Substitutions in a nanobody against a bacterial iron transport protein

The target was bacterial Fe2+ transport system protein A: MAHAERQCDDCPALIDEECKVNGMVTLSSYRPGETGTIAQVCGNPEFRLRMMEMGFIRGTQVKVVKFAPLSDPIEFLIKGYHVTLRRDQANNIIMNQPEKAA

The starting nanobody, numbered sequentially like the target, was: EVQLVESGGGLVQPGGSLRLSCAASGGTSSYNIWGWFRQAPGKEREFVAAIVSSRGRTAYADSVKGRFTISADNSKNTAYLQMNSLKPEDTAVYYCAKEKSSNSFDWGQGTLVTVSS

Predicted starting complex, target first:
Amino acid sequence: MAHAERQCDDCPALIDEECKVNGMVTLSSYRPGETGTIAQVCGNPEFRLRMMEMGFIRGTQVKVVKFAPLSDPIEFLIKGYHVTLRRDQANNIIMNQPEKAA
Amino acid sequence: EVQLVESGGGLVQPGGSLRLSCAASGGTSSYNIWGWFRQAPGKEREFVAAIVSSRGRTAYADSVKGRFTISADNSKNTAYLQMNSLKPEDTAVYYCAKEKSSNSFDWGQGTLVTVSS
Repeated sequence: MAHAERQCDDCPALIDEECKVNGMVTLSSYRPGETGTIAQVCGNPEFRLRMMEMGFIRGTQVKVVKFAPLSDPIEFLIKGYHVTLRRDQANNIIMNQPEKAA
Repeated sequence: EVQLVESGGGLVQPGGSLRLSCAASGGTSSYNIWGWFRQAPGKEREFVAAIVSSRGRTAYADSVKGRFTISADNSKNTAYLQMNSLKPEDTAVYYCAKEKSSNSFDWGQGTLVTVSS
């Protein structure tokens, strides 16, 4: 029964209703080779701070490099260096939709 | 509606120090991130430092770690950026940002820092 229950400082907390991901494209939906621009980072303030520190900031371009063998974590290229995130972390990073100007 | 006013920018010699201030007025929140960003001519805006005001937890860009220190004074609704050991590469317009909700930031108008002989 007893698994290591870790404090989840880098896990997404409950997302408040202002940061709804329903119908939005998140970084976790990207496939290797795809590139996009970050629109918003959801989650509690400490999670958002960690994402800022790692370079996941509104307006920054990110590319999916590869999935680990079990499809988690995911390796990204951002600002010229490689960073790994778990899928549940990437699911809190909202990406700009590829829309043409009207 | 939150208005942010930066101050403390100016011209300084390499190796010098400056302290930037950012005072917020209007809107309130007990759960905010303050941030400092900068934009050098011809470059994209880049992250410098951030602090979770309620807990004091901080983050810094690698290029400024050990030289810059962010702090906040909640009673004055103000954030600070102490910049030491300044280099010409630090020359930029520095922007204060304050998170108003989990999805967005308010921005200041910017203050110019020039590091030059």

All structures and binding effects described here came from computation, not from measurement.

The first variant combined Ile51Val in the binder's CDR2 loop with Asn103Val in CDR3. Neither original residue had assignable contacts, because the starting design could not be placed reliably on the target. With both swapped in, the nanobody ended up a weaker predicted binder. Its placement remained uncertain, leaving no structural explanation.

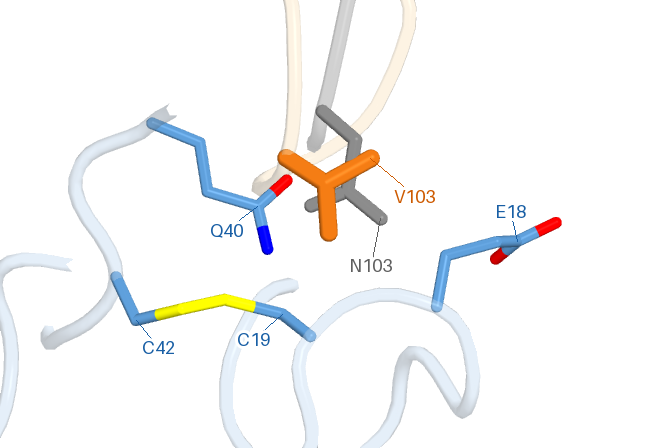
Asn103Val is shown near target Glu18, Cys19, Gln40 and Cys42, with the old side chain gray, the new one orange and target residues blue. Throughout, dashed lines are the polar contacts of just the one model drawn; a bond that most other predictions lack is treated as absent in the text.

Arg55Tyr and Ala59Lys altered two CDR2 residues whose partners were likewise unknown. Predicted binding was essentially unchanged, and the starting design remained the parent, the best design so far and the basis of the next variant. No dependable binding geometry emerged.

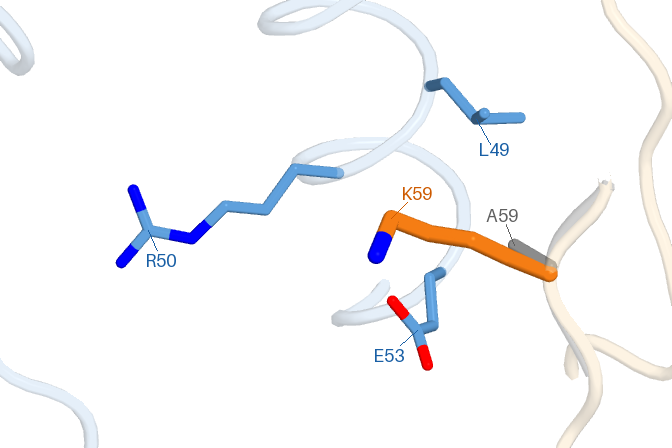
Ala59Lys is shown near target Leu49, Arg50 and Glu53, with the parent superimposed on the variant.

Ile33Val shortened a CDR1 side chain with no established contacts. This variant was predicted to bind the target worse. Neither model was certain enough to show why one carbon mattered.

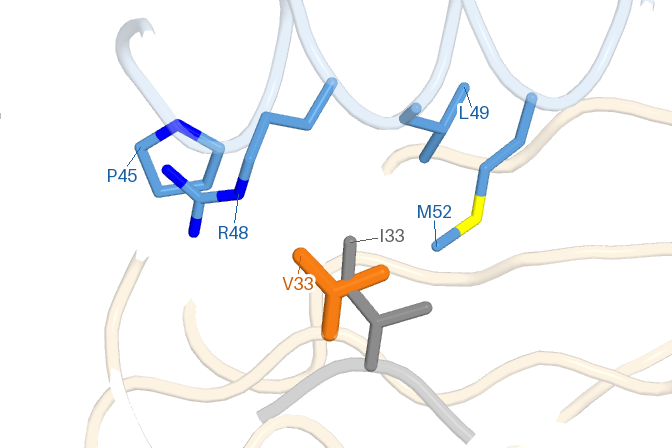
Ile33Val is shown with target Pro45, Arg48, Leu49 and Met52.

Glu99Gln and Ser102Asn put amides at two CDR3 positions, again without known partners. The modelled interaction lost strength against the parent. The complex stayed poorly defined, and the loss could not be assigned to either substitution.

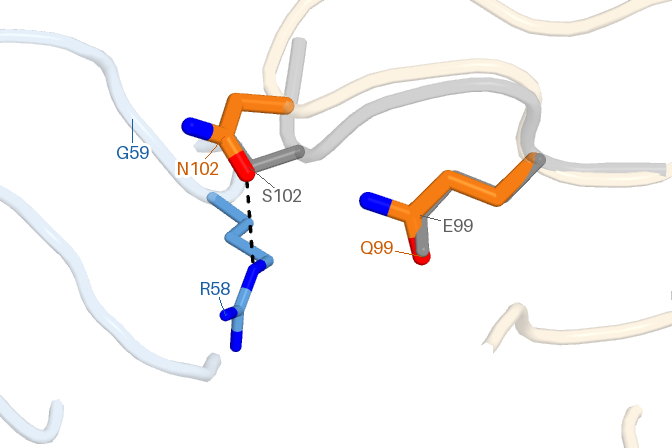
Glu99Gln and Ser102Asn are shown near target Arg58 and Gly59, with the parent superimposed on the variant.

Glu99Trp and Phe105Leu also changed CDR3 residues whose contacts were unresolved. Against the target, this variant was predicted to perform worse than the parent. It too lacked a trustworthy orientation from which to infer a cause.

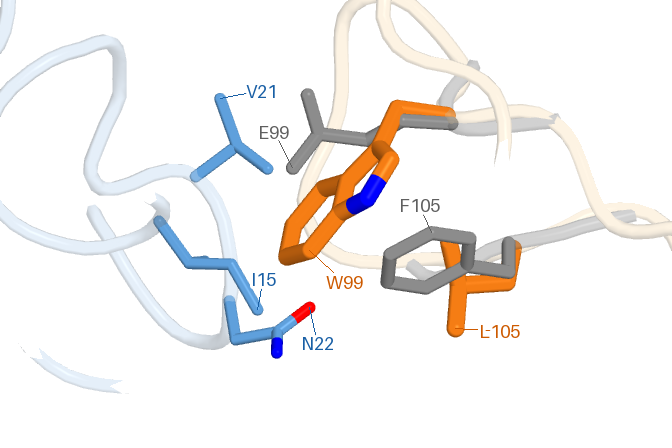
Glu99Trp and Phe105Leu are shown near target Ile15, Val21 and Asn22, with the parent superimposed on the variant.

Asn103Leu replaced a polar CDR3 residue, still without defined contacts, with a hydrophobic one. When it was introduced, predicted binding improved greatly, and the variant became the parent. The complex was now well defined: Leu103 nestled among target Val41, Arg48, Met51, Met52 and Ile57, and its backbone hydrogen-bonded to that of target Arg58. Leucine probably anchored the loop in this largely nonpolar pocket, where an amide would be costly to bury. The earlier valine may have been too short, although Ile51Val clouded that comparison.

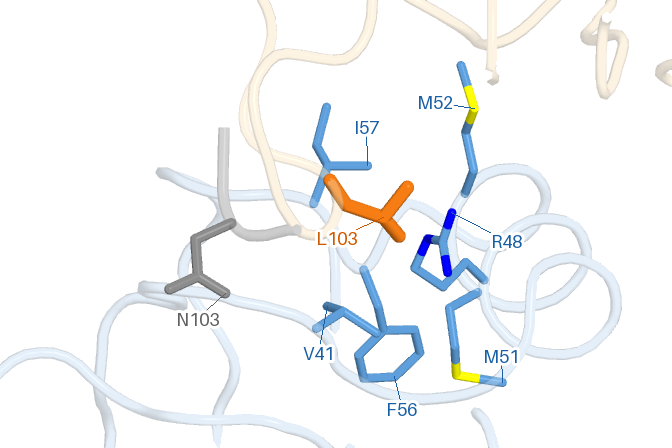
Asn103Leu is shown among target Val41, Arg48, Met51, Met52 and Ile57, with the parent superimposed on the variant.

Ser101Trp and Ser102Ala came next. Binder Ser101 had only grazed target Gln40, while Ser102 had rested against target Gln40 and Val41, sharing a backbone hydrogen bond with the latter. The swap yielded a stronger predicted binder, and both substitutions were kept. Trp101 lay against Gln40, Ala102 retained the serine's contacts and added target Cys19, and binder Ile33 gained contact with target Leu49. Greater burial of nonpolar surface plausibly helped, though neither substitution was tested alone.

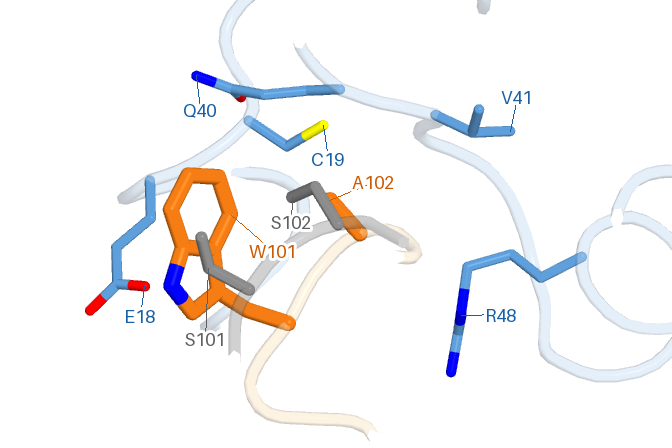
Ser101Trp and Ser102Ala are shown with target Glu18, Cys19, Gln40, Val41 and Arg48.

Leu103Ala trimmed the side chain that sat among target Val41, Arg48, Met51, Met52 and Ile57. Computed binding was greatly weakened relative to the parent. Alanine reached only Val41, and the backbone bond to target Arg58 disappeared. Binder Ala102 also lost target Gln40, and binder Phe105 lost Ile57, suggesting that leucine both filled the pocket and positioned its neighbors.

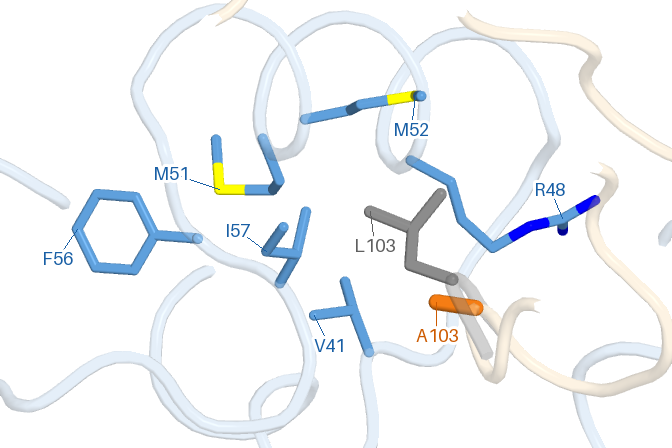
Leu103Ala is shown among target Val41, Arg48, Met51, Met52 and Ile57.

Gly35Leu was paired with Arg57Thr. Binder Gly35 had lightly brushed target Met52, and binder Arg57 had formed a salt bridge with target Glu46 while lying against target Leu49. The variant was predicted to bind far worse and could no longer be placed reliably. Crowding at position 35, loss of the charge pair, or both could have been responsible.

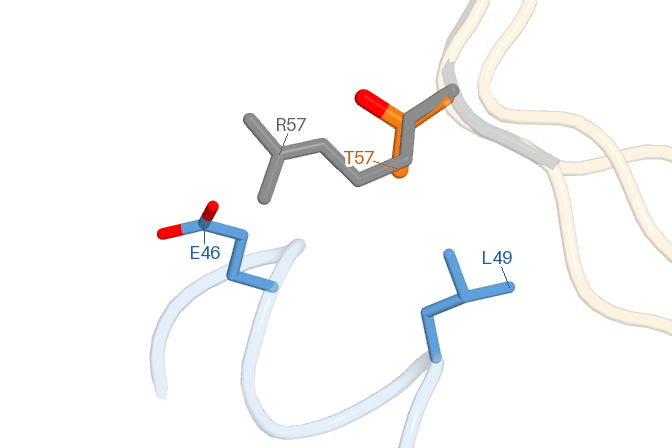
Arg57Thr is shown near target Glu46 and Leu49, with the variant superimposed on the parent.

Ser54Arg and Ala102Gly replaced a serine hydrogen-bonded to target Asp9 and an alanine touching target Cys19, Gln40 and Val41. The modelled interaction kept roughly the strength of the parent, which was retained. Arg54 found no lasting partner, and Gly102 preserved only the backbone bond to Val41. Neither the Asp9 contact nor the alanine methyl group therefore appeared essential.

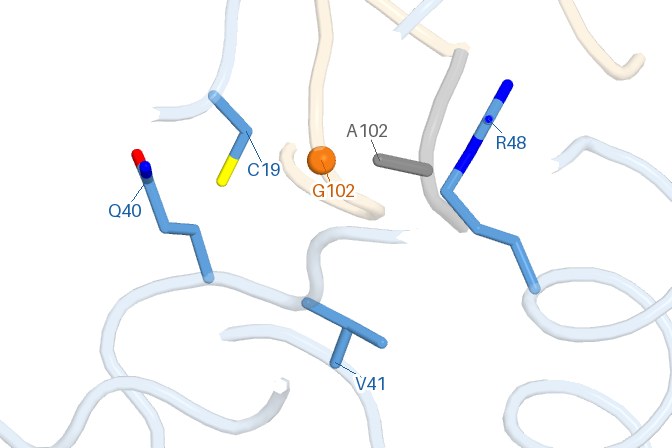
Ala102Gly is shown with target Cys19, Gln40, Val41 and Arg48.

Tyr31Met and Leu103Asp changed a CDR1 tyrosine with no persistent contact and the leucine occupying the target's nonpolar pocket. The variant performed far worse than the parent in the prediction, and its position on the target became uncertain. The cost of burying a carboxylate was the likeliest cause, although a contribution from Tyr31Met could not be excluded.

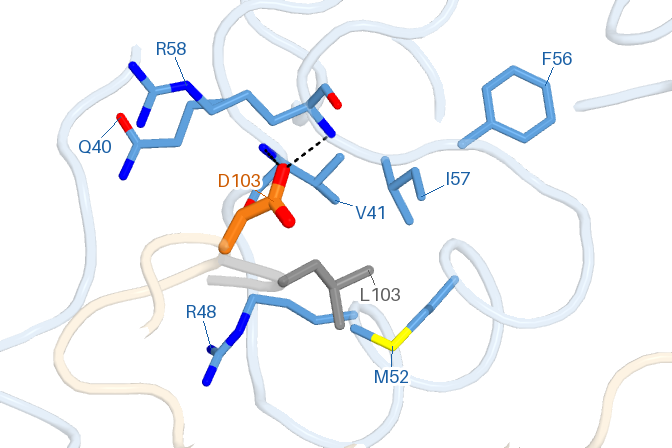
Leu103Asp is shown with target Val41, Arg48, Met52, Ile57 and Arg58.

Gly35Val and Ser54Asp altered the glycine beside target Met52 and the serine bonded to target Asp9. When they entered the parent, predicted binding declined sharply. Val35 pressed against Met52, but binder Phe37 lost that residue, and binder Ile33 and Arg57 both lost target Leu49. Asp54 made no stable contact and may have been repelled by Asp9. Since an earlier variant had shed the Asp9 bond with little effect, the valine may have done more harm by wedging the surfaces apart.

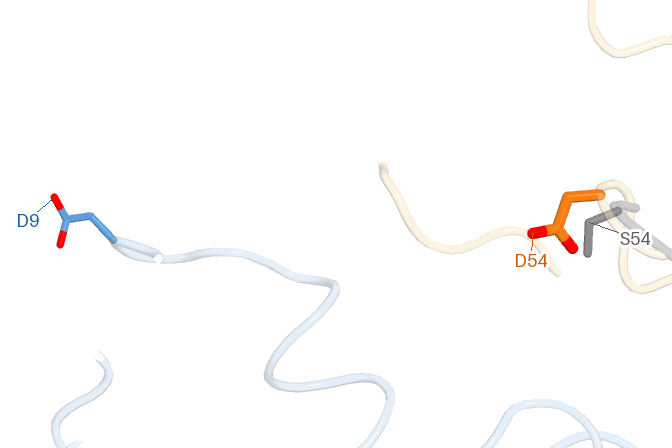
Ser54Asp is shown with target Asp9.

Glu99Ala and Ala102Asp moved a negative charge along CDR3. Binder Glu99 had formed a salt bridge with target Arg48, and Ala102 had touched target Cys19, Gln40 and Val41. With this pair swapped in, the nanobody ended up a far weaker predicted binder, without a settled orientation. Removing the salt bridge and putting a charge against Cys19 and Val41 were both plausible causes.

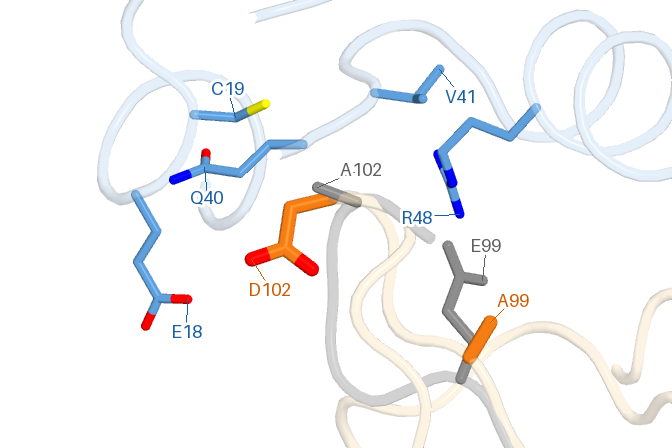
Glu99Ala and Ala102Asp are shown near target Glu18, Cys19, Val41 and Arg48, with the variant superimposed on the parent.

Phe105Met replaced a CDR3 ring that lay against target Met52 and Ile57. Predicted binding was much weaker than the parent's, and no reliable complex was obtained. Because methionine is also hydrophobic, this single substitution suggested that the patch needed the breadth and rigidity of the ring as well as its nonpolar character.

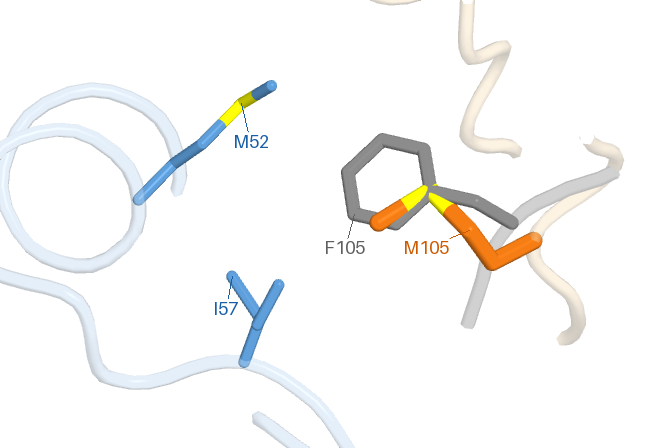
Phe105Met is shown near target Met52 and Ile57, with the variant superimposed on the parent.

Gly35Arg and Ser54Lys put positive charges in place of the glycine skimming target Met52 and the serine bonded to target Asp9. The variant was predicted to bind far worse, and its placement was uncertain. Leucine, valine and arginine at position 35 had now all accompanied large losses. Each came with a second substitution, but together they suggested too little room for a bulky side chain.

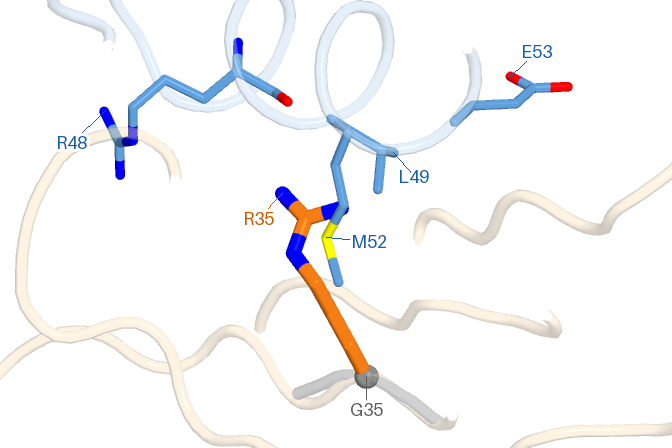
Gly35Arg is shown near target Arg48, Leu49, Met52 and Glu53, with the variant superimposed on the parent.

Ala102Tyr and Leu103Gly enlarged the residue beside target Cys19, Gln40 and Val41 and removed the side chain from the adjacent pocket. The computed interaction lost a great deal of strength against the parent. Tyr102 touched target Cys19 and Arg48, and the backbone bonds to target Val41 and Arg58 survived, but all of leucine's packing was gone. Those bonds apparently could not compensate for an empty pocket.

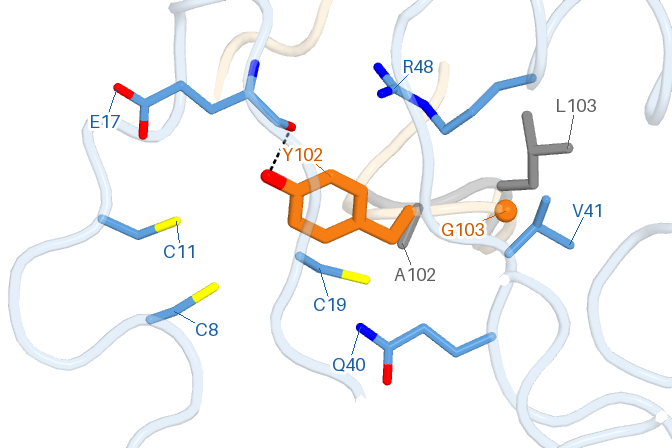
Ala102Tyr and Leu103Gly are shown with target Cys19, Gln40, Val41 and Arg48.

Ala50Thr and Ser104Tyr enlarged a CDR2 alanine resting on target Met52 and a CDR3 serine in marginal contact with target Ala39 and Arg58. This variant was predicted to perform far worse than the parent. Its contacts could not be assigned, so the cause remained open: threonine may have crowded Met52, or tyrosine may have fitted poorly beside Arg58.

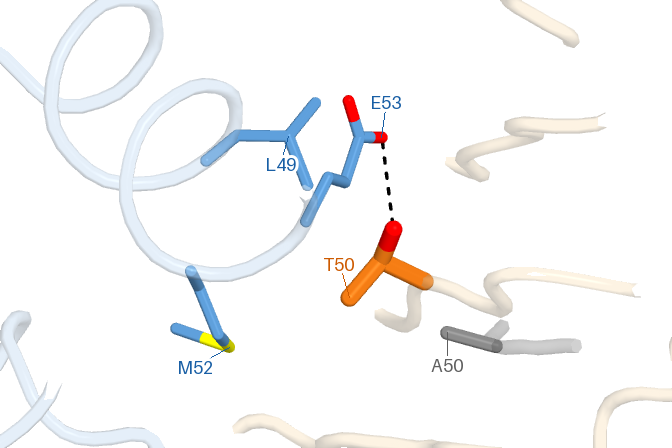
Ala50Thr is shown with target Leu49, Met52 and Glu53.

Arg55Gln and Ser104Asp changed two loosely engaged binder residues, the arginine near target Asp9 and Asp10 and the serine near target Ala39 and Arg58. On their introduction, predicted binding improved, and both were carried forward. Asp104 lay against Arg58 and formed a salt bridge with it, whereas Gln55 only brushed target Pro45. The new charge pair offered the clearest explanation, although its effect was not isolated.

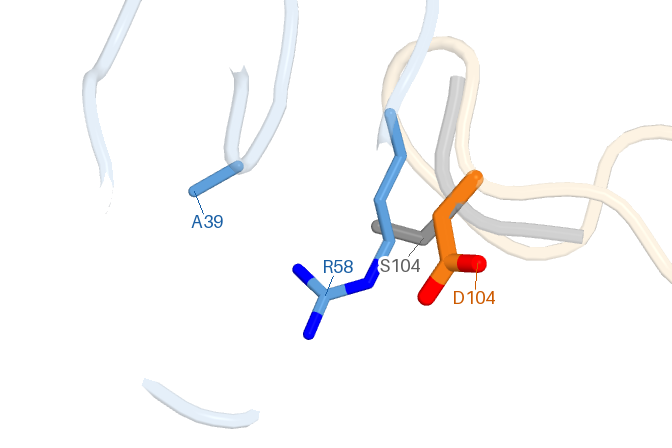
Ser104Asp is shown with target Ala39 and Arg58.

Asn32Pro was combined with Ala102Tyr. Binder Asn32 had no consistent partner, while Ala102 in this parent touched target Gln40 and Val41. Swapping them in gave a stronger predicted binder, and both were kept. Pro32 rested against target Pro45. Tyr102 kept the backbone bond to Val41, contacted target Glu18, Cys19, Val41 and Arg48, and hydrogen-bonded to Glu18. Binder Tyr31, Gln55 and Trp101 gained hydrogen bonds to target Glu18, Glu46 and Gln40, respectively. Proline may have stiffened CDR1 while tyrosine covered more surface, but their shares could not be separated. The result also pointed to Leu103Gly as the cause of the earlier loss in a variant carrying Tyr102.

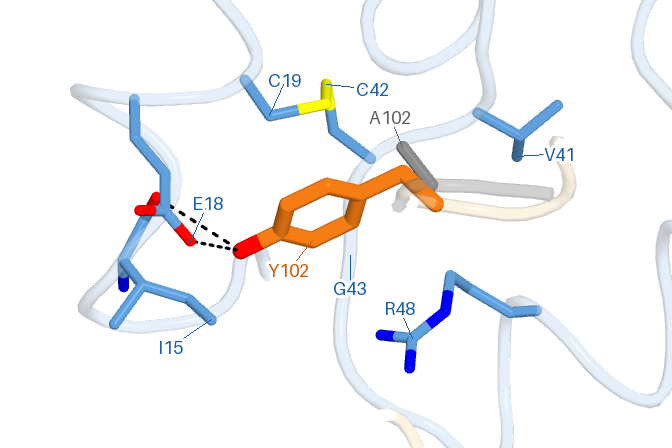
Ala102Tyr is shown with target Glu18, Cys19, Val41 and Arg48.

This variant was the best overall, carrying Asn32Pro, Arg55Gln, Ser101Trp, Ser102Tyr, Asn103Leu and Ser104Asp relative to the start. It had a confidently modelled interface and was predicted to bind far better than the starting design.

Its sequence was: EVQLVESGGGLVQPGGSLRLSCAASGGTSSYPIWGWFRQAPGKEREFVAAIVSSQGRTAYADSVKGRFTISADNSKNTAYLQMNSLKPEDTAVYYCAKEKWYLDFDWGQGTLVTVSS

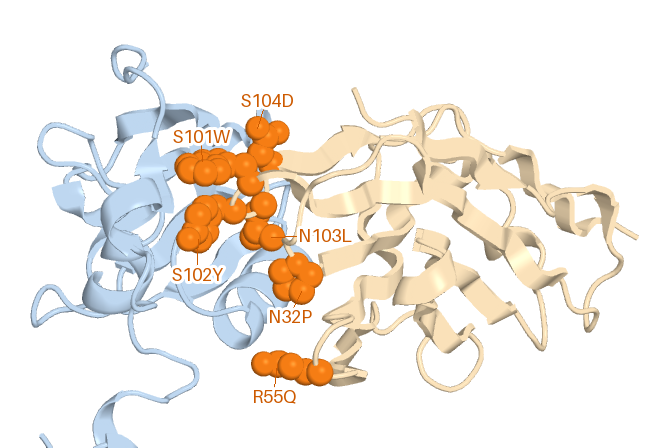
The final complex is shown with the target pale blue, the binder pale orange and the side chains that differ from the start as orange spheres.

The predictions favored, above all, a binder that covered the target's nonpolar patch around Val41, Met51, Met52 and Ile57. Leucine at binder position 103 filled the pocket, and phenylalanine at 105 covered the adjoining surface, supported by binder Ile33 and Ala50 and framework residues Phe37, Phe47 and Trp107. Backbone hydrogen bonds from positions 102 and 103 tied CDR3 to the target.

Around this core, the favored design matched target Arg48 and Arg58 with acidic residues at binder positions 99 and 104, and target Lys79 with framework Glu44. It offered aromatic side chains capable of hydrogen bonding at 101 and 102, toward target Gln40 and Glu18, and proline at 32 against target Pro45. These preferences were less certain, resting on paired substitutions or on modelled contacts alone, and position 102 also appeared to tolerate glycine.

The predictions argued most directly against shrinking binder Leu103 or exchanging the Phe105 ring for a flexible chain. Paired substitutions further cautioned against aspartate at 102 or 103, added bulk at Gly35 or Ala50, tyrosine at 104, and removal of the binder's charged Arg57 or Glu99.